Mutations in a minibinder designed against the EaA protein

Target, the EaA protein or a domain of it: MKTLSYCQLMERCLAAEARVVELESLTATSAASDVLAERHRQVTEEGWNSKCDDTHKNNEMAFAASCYAFHAAAASWDMEDNGIPYDSHPTPKNWPWEPEWWKPESARRDLVKAGALILAEIERLDRMATIGGVKP

Starting binder, 86 residues: GGGPPPSMFMRILLGEATKEEIKEYIEEVKEYIEREAKRYGRMIKRIAENPDDPDAAEKIQRLILIFSQFYDINTSIISLFEKKLQ

Predicted structure:
Amino acid sequence: MKTLSYCQLMERCLAAEARVVELESLTATSAASDVLAERHRQVTEEGWNSKCDDTHKNNEMAFAASCYAFHAAAASWDMEDNGIPYDSHPTPKNWPWEPEWWKPESARRDLVKAGALILAEIERLDRMATIGGVKP
Amino acid sequence: GGGPPPSMFMRILLGEATKEEIKEYIEEVKEYIEREAKRYGRMIKRIAENPDDPDAAEKIQRLILIFSQFYDINTSIISLFEKKLQ
Repeated sequence: MKTLSYCQLMERCLAAEARVVELESLTATSAASDVLAERHRQVTEEGWNSKCDDTHKNNEMAFAASCYAFHAAAASWDMEDNGIPYDSHPTPKNWPWEPEWWKPESARRDLVKAGALILAEIERLDRMATIGGVKP
Repeated sequence: GGGPPPSMFMRILLGEATKEEIKEYIEEVKEYIEREAKRYGRMIKRIAENPDDPDAAEKIQRLILIFSQFYDINTSIISLFEKKLQ
């Protein structure tokens, strides 16, 4: 196409705008936003910055994420099928920290926590692949 | 250090637990498995005894699935930690 009619150009512009809206919608989903917000909360309110996360070299954040994800599935079925309170189960035996840090709330909330922990572990692995630790 | 203090599970993985602590923790995991097996057994029996529930078979299958994954995770912990006693 060397010369476009006004109508052809308008169609291309509308198609481009629709693709932009679609891409923006994908990046702004409430689930993705909630995971990013939880990651930010962990950093700002609990002090889980890159220096703290880099001390978890034994996959603690991966273990913690897996505990929350499994709990979200299993405890939801127990609640639905048998009326067992979602947060009545003991701390998982493969939980990486003291039990006081195990805080199940709801399936959706705990999946958001698991997502934030996965992000933190990915970021830690990326830092280890590209730069060494920061010296004091 | 920063961050939350490690659990006994993590302390054992890191080589920071005594052999006596490892033995005690293995027994705790075994007791936990036993309690959960009894609890799941009671739930399965209760569902099987309800003639009016059209979803009984599905509910039982869900409980078996959950318990089998729970069992695999916890017996793997026991196996790994028993190796640390050798």

The target site combined helical residues, including F63, F70, W77 and the acidic D78, E80 and D81, with a loop running from H89 to E98. The binder laid its N-terminal tail and first helix against the later part of that loop and target F63, while its second and third helices reached target K93, W77 and the acidic patch. All structures and binding outcomes here were predicted from models of the complex, not measured. Each variant was made from the template, meaning the best design up to that point, and compared with it.

1. F9E and I77E replaced two hydrophobic binder residues that lay against target K93 and N94, with F9 also reaching target F63. Predicted affinity fell sharply, and the variant was dropped. The complex could not be modelled reliably, so its contacts were unknown. Burying carboxylates in place of nonpolar groups was probably costly, even near a lysine.

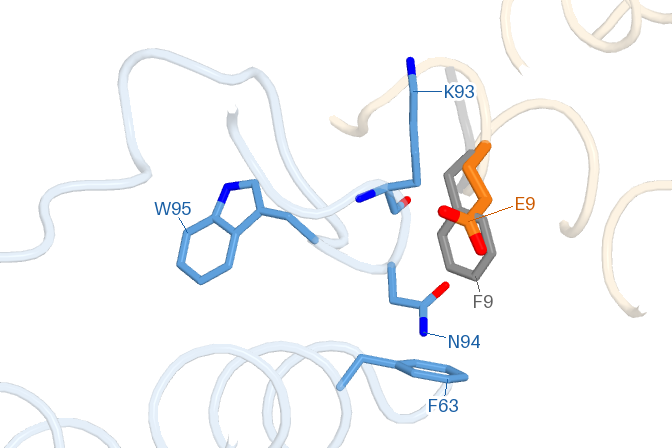
F9E beside target F63, K93, N94 and W95, with the old side chain in gray, the new one in orange and target residues in blue. Only one of the repeated predictions is pictured each time, with dashes for its possible hydrogen bonds; the text goes by what most predictions agree on, which may be fewer bonds.

2. M10K changed a methionine nestled among target E60, F63 and P96, and I73Y enlarged a residue that grazed target N94. This was a much poorer predicted binder and was discarded. No dependable binding geometry emerged. A charge in the methionine's largely nonpolar niche or crowding by the tyrosine could have been responsible.

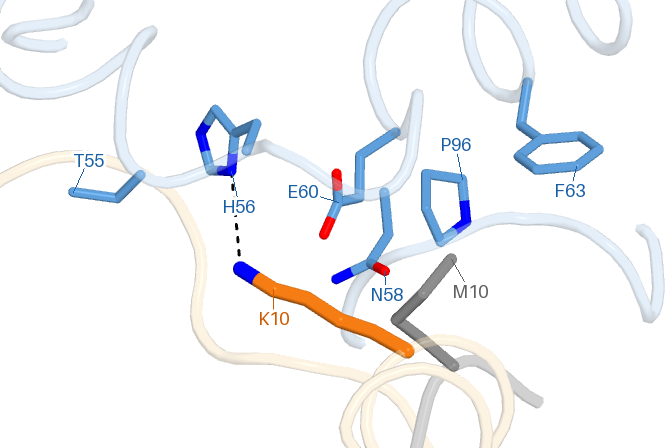
M10K with target N58, E60, F63 and P96 among the surrounding residues.

3. Y32F removed the hydroxyl from a helix 2 ring resting on target P90 and K93. Predicted affinity held steady, and the template stayed. Phenylalanine made the same contacts, suggesting that the hydroxyl contributed little.

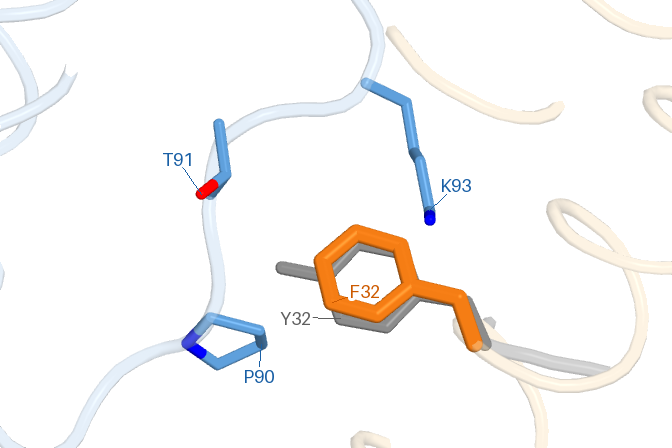
Y32F near target P90, T91 and K93.

4. F9Y added a hydroxyl to the ring that met target F63, K93 and N94, while R46L changed a residue with no persistent target contact. The variant was a comparable predicted binder and was not adopted. Tyrosine kept the phenylalanine's partners and the leucine stayed clear, so this niche apparently accepted either ring.

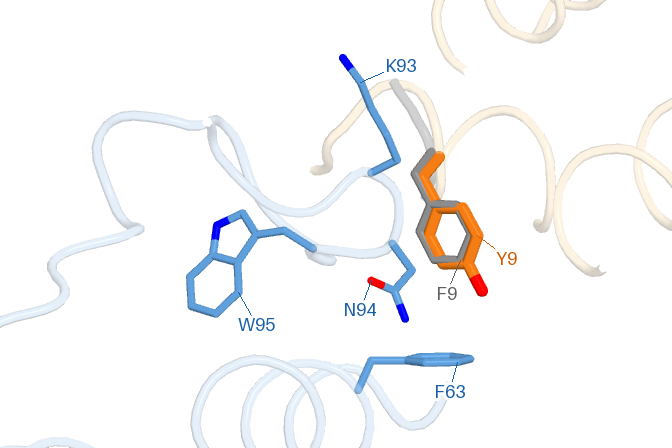
F9Y alongside target F63, K93, N94 and W95.

5. I47T put a smaller, polar side chain on helix 2, where isoleucine brushed target N82. Predicted affinity was essentially unchanged, as was the template. Threonine made the same glancing contact, as might be expected at the rim of an interface.

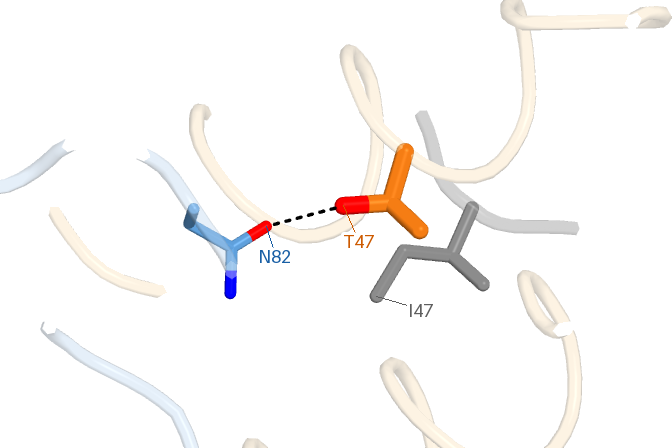
I47T next to target N82.

6. Y32A took away the whole ring that lay on target P90 and K93. The variant matched the template in predicted affinity and did not replace it. Alanine lost P90 and only just reached K93, implying that the ring's visible packing was worth little here.

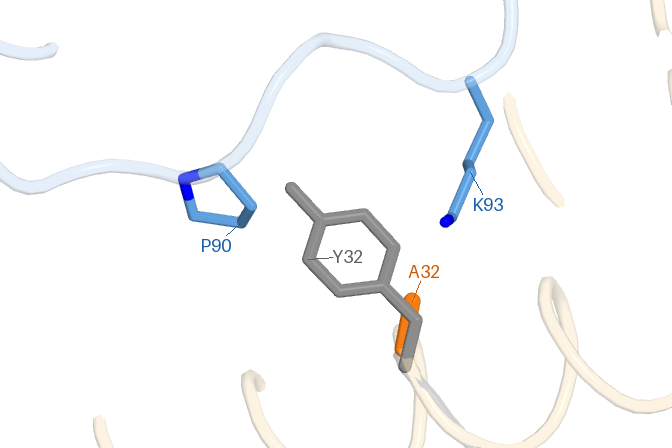
Y32A with target P90 and K93.

7. I77G removed the helix 3 side chain that sat against target K93 and N94. Predicted affinity fell, and the isoleucine was retained. Glycine made no lasting contact with the target. The lost packing was a likely cause, although glycine also tends to destabilize helices.

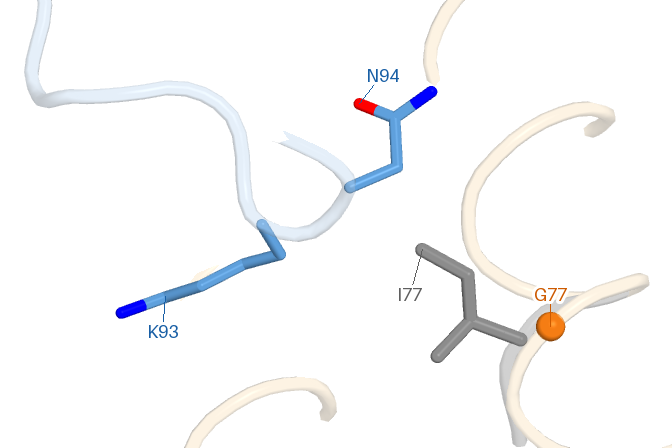
I77G opposite target K93 and N94.

8. L63Q introduced an amide on helix 3, where leucine had skimmed target D78 and N82. The result was a better predicted binder, which became the template. Glutamine lightly touched target W77, D78, D81 and N82, while binder Y40 lost its hydrogen bond to D78. No strong new contact explained the gain, but a polar group plausibly suited this acidic surface better than leucine.

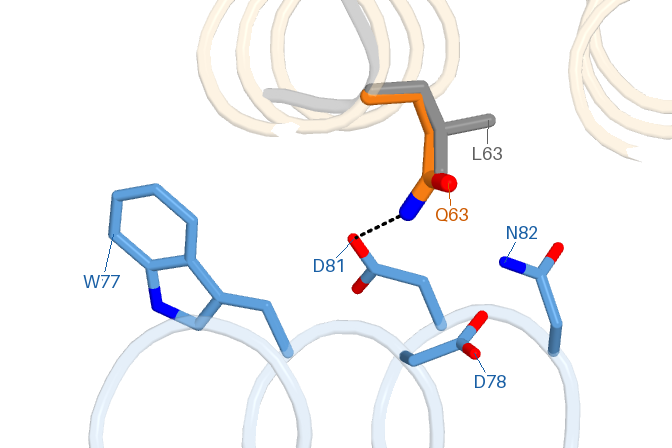
L63Q amid target W77, D78, D81 and N82.

9. Y25F and Y32F removed the hydroxyls from helix 2 tyrosines. Y25 had lain along target K93 and hydrogen-bonded to its backbone, and Y32 had contacted target P90 and K93. Predicted affinity stayed level, so neither mutation was kept. Both rings held their packing, and the lost hydrogen bond seemed dispensable.

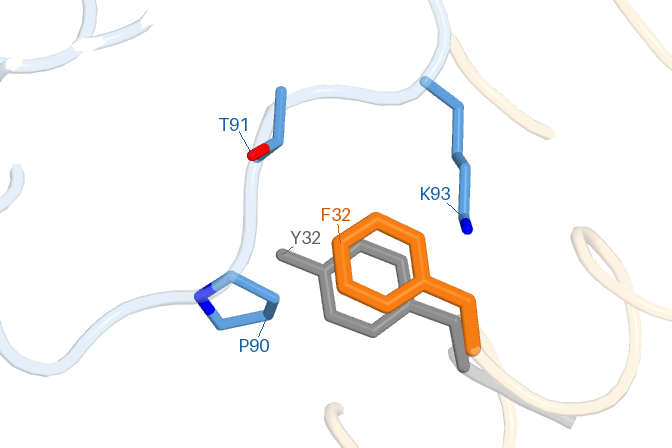
Y32F and the target residues P90, T91 and K93.

10. K59R and L65F altered helix 3, where the lysine leaned on target D81 and the leucine on target W77. There was no appreciable change in predicted affinity, and the template stood. Arginine added a salt bridge to D81, while phenylalanine made only slight contact with W77. The effects may have cancelled, or both may have been small.

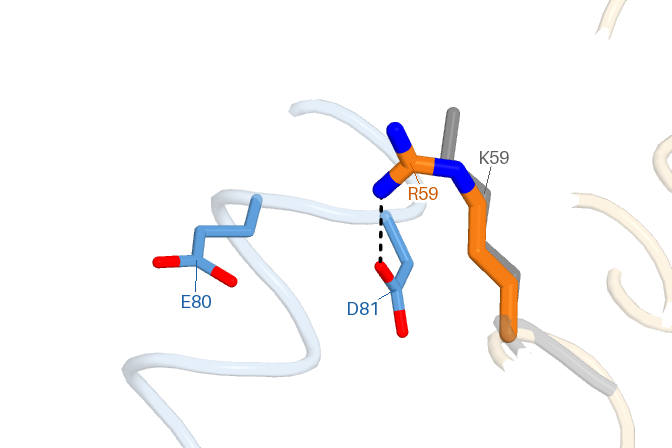
K59R near target E80 and D81.

11. Y25E replaced the tyrosine that lay along target K93 and bonded to its backbone, and Y40R replaced one that no longer had a stable target partner. Predicted affinity rose, and both mutations entered the template. R40 formed a salt bridge with target D78, E25 only grazed K93, and binder M43 settled against target I84. Each new charge faced an opposite one, which probably helped, though their separate contributions were unresolved.

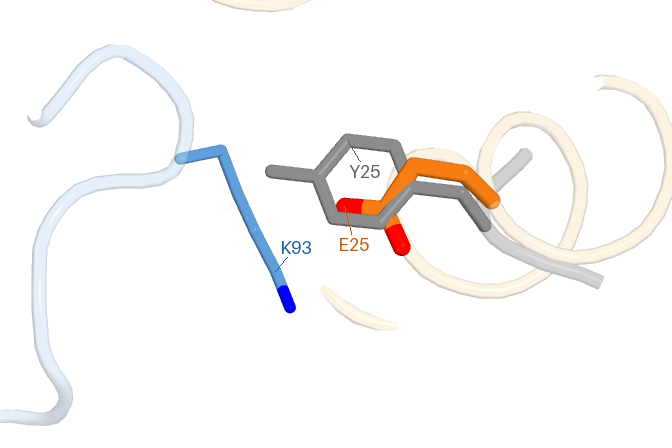
Y25E beside target K93.

12. S7M changed a tail serine that hydrogen-bonded to the backbone of target W95 and P96 and contacted P96 and W97. With it, F9L replaced the ring meeting target F63, K93 and N94. The variant was a far poorer predicted binder and was rejected. Methionine touched W95 and W97 and kept the main-chain bond to P96, but could not reproduce the hydroxyl's bonds. Leucine retained only N94, and binder L14 left target N58. These losses apparently outweighed gains elsewhere, including a salt bridge from binder E25 to K93 and a hydrogen bond from binder Q63 to target D78.

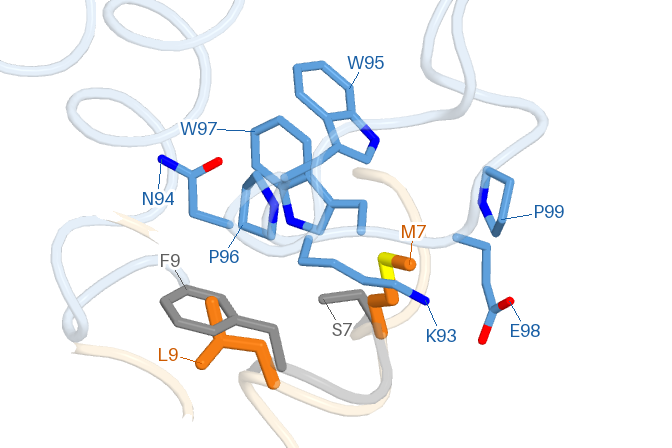
S7M and F9L along the target loop from K93 to P99.

13. K59R lengthened the residue lying on target D81, and R62T shortened an arginine that lay against target W77 while forming salt bridges with E80 and D81. Predicted affinity dropped, leaving the template in place. R59 paired with D81, but T62 kept only the W77 contact, and binder L65 lost touch with that ring. Since K59R had been tolerated in variant 10, losing R62 was the likelier cause, though it was not tested alone.

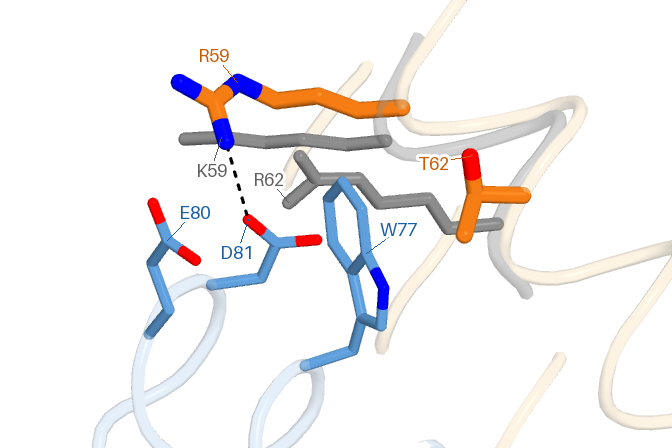
R62T and K59R facing target W77, E80 and D81.

14. S7E replaced the serine bonded to the backbone of target W95 and P96, and I66M changed a helix 3 residue seated on target A74 and W77. A large fall in predicted affinity followed, and the pair was set aside. Methionine kept the isoleucine's partners. Glutamate preserved the main-chain bond to P96 but lacked the hydroxyl's bonds and came close to target E98, while binder F9 lost target K93. Lost hydrogen bonding and charge repulsion offered a plausible explanation, without clearing I66M.

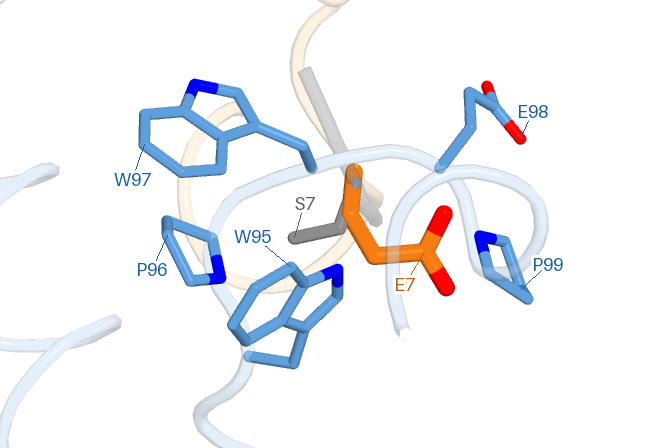
S7E by target W95, P96, W97, E98 and P99.

15. D55N neutralized a binder loop residue that had no regular contact with the target. Predicted affinity remained about the same, and the mutation was not carried forward. Asparagine also stayed off the interface, and a new contact between binder P5 and target W101 brought no evident benefit.

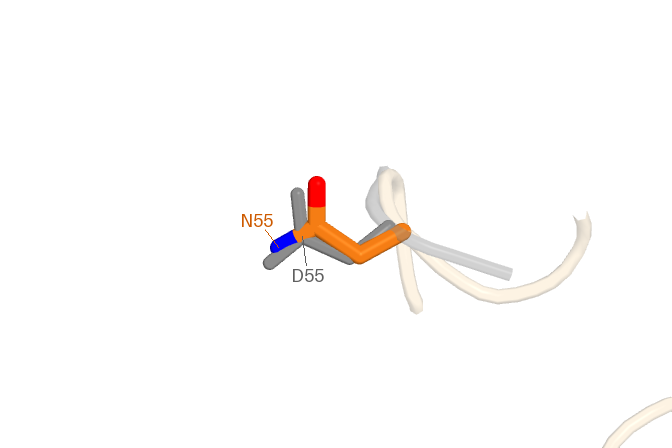
D55N, with no target residue close enough to be drawn.

16. L14F enlarged the helix 1 residue touching target N58, and L65I reshaped the helix 3 residue touching target W77. The variant was neither a better nor a poorer predicted binder, so the template was kept. Both replacements held the same partners, and binder Q63 gained a hydrogen bond to target D78. These positions seemed to allow some variety in hydrophobic shape.

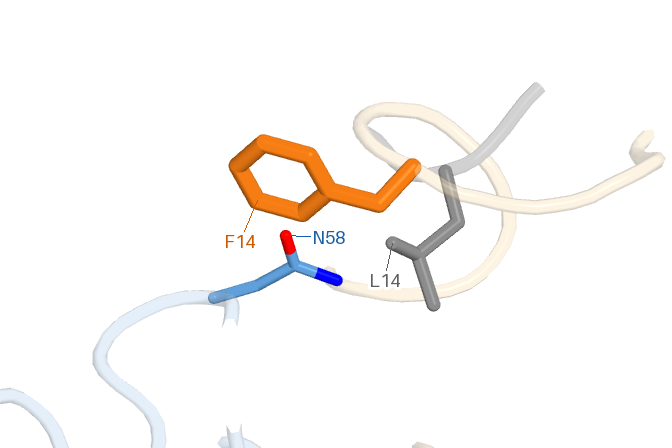
L14F against target N58.

17. R39K changed an arginine paired with target D78, and R62W replaced the one that bridged target E80 and D81 beside W77. This made a poorer predicted binder, which was not retained. K39 hydrogen-bonded to target H89 instead of pairing with D78. W62 still met W77 but formed no salt bridges, and binder L65 again lost that ring. Together with variant 13, this suggested that contact with W77 could not substitute for the arginine's charge, although R39K may have contributed.

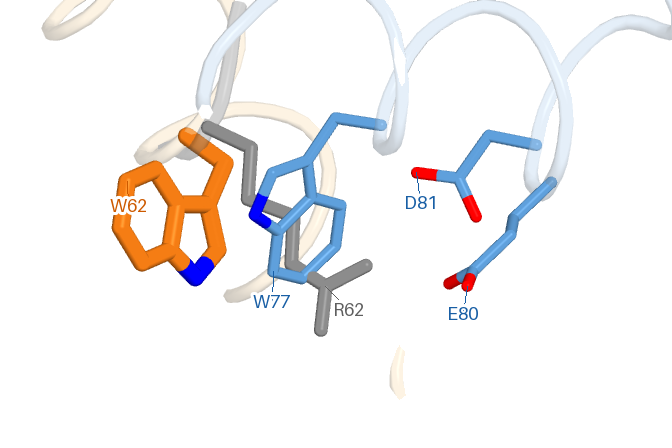
R62W with target W77, E80 and D81.

18. P5I and P6F replaced tail prolines. P5 had contacted target E98 and shared a main-chain hydrogen bond with it, while P6 had only brushed target P96, W97 and E98. Predicted affinity hardly moved, and the prolines stayed. Isoleucine preserved the E98 interactions, and phenylalanine reached target E60 and W97. The backbone bond evidently did not require proline, and the extra packing gave no net advantage.

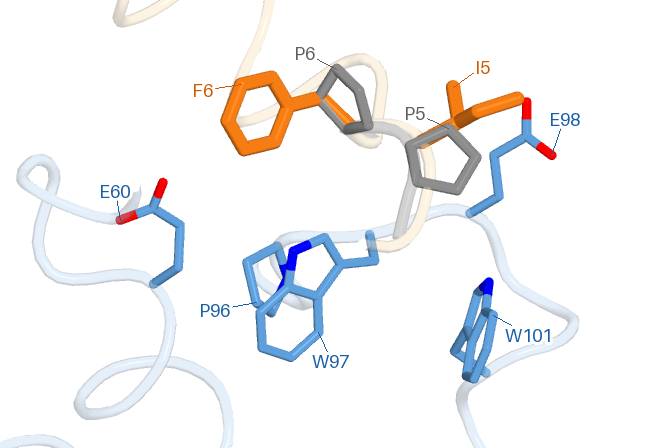
P5I and P6F near target E60, P96, W97, E98 and W101.

19. Y32F removed the hydroxyl from the ring on target P90 and K93, and F70I replaced a helix 3 phenylalanine that only lightly touched the target's own F70. Predicted affinity rose, and the variant became the template. F32 kept its contacts, while binder I70 fitted more closely against target F70. Elsewhere, binder E25 paired with target K93, Q63 bonded to target D78 and P5 met target W101, though M43 lost target N82. Y32F had been neutral on an earlier template, hinting at a better fit for isoleucine, but only the pair was shown to help.

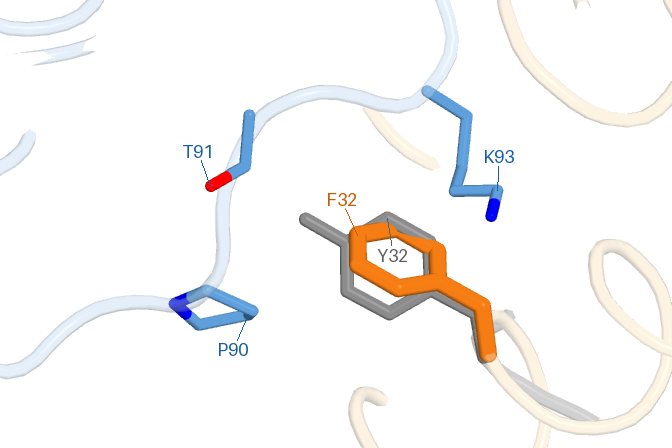
Y32F shown with target P90, T91 and K93.

Variant 19 was the best design overall, carrying Y25E, Y32F, Y40R, L63Q and F70I. It was a far better predicted binder than the starting design, and its interface was modelled with confidence.

Final binder: GGGPPPSMFMRILLGEATKEEIKEEIEEVKEFIEREAKRRGRMIKRIAENPDDPDAAEKIQRQILIFSQIYDINTSIISLFEKKLQ

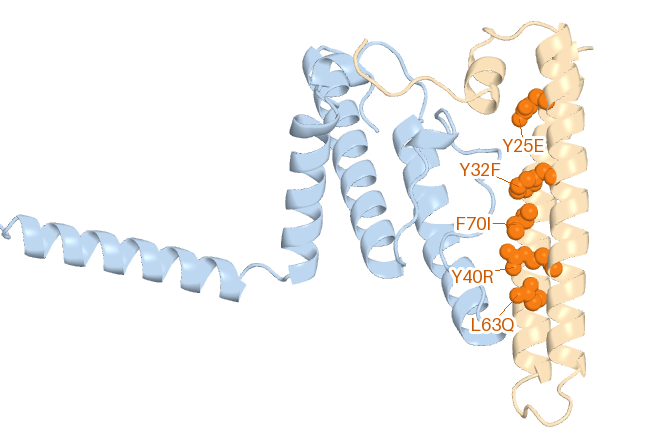
The whole final complex, with the target in pale blue, the binder in pale orange and side chains that differ from the start as orange spheres.

Along the target's K93 to E98 loop and neighboring F63, the predictions favored a close fit: serine at binder position 7 to bond with the backbone, an aromatic ring at 9, methionine at 10 and isoleucine at 77. Variants that put charges at these positions, enlarged the serine or removed the isoleucine side chain were poorer predicted binders, although only I77G was tested alone.

At the target's acidic patch, the predictions favored arginine at binder position 62 for E80 and D81, arginine at 40 for D78, and glutamine rather than leucine at 63. Glutamate at 25, facing target K93, accompanied R40 in that gain. Next to the patch, the best model placed aliphatic side chains at binder positions 65, 66 and 70 against target W77, A74 and F70. Binder positions 5, 6, 14, 32, 46, 47 and 55 tolerated the changes tried, and extra contacts did not by themselves raise predicted affinity. The predictions favored preserving the loop contacts and matching the target's charges, while avoiding buried charge, an acid beside target E98 and the loss of binder R62.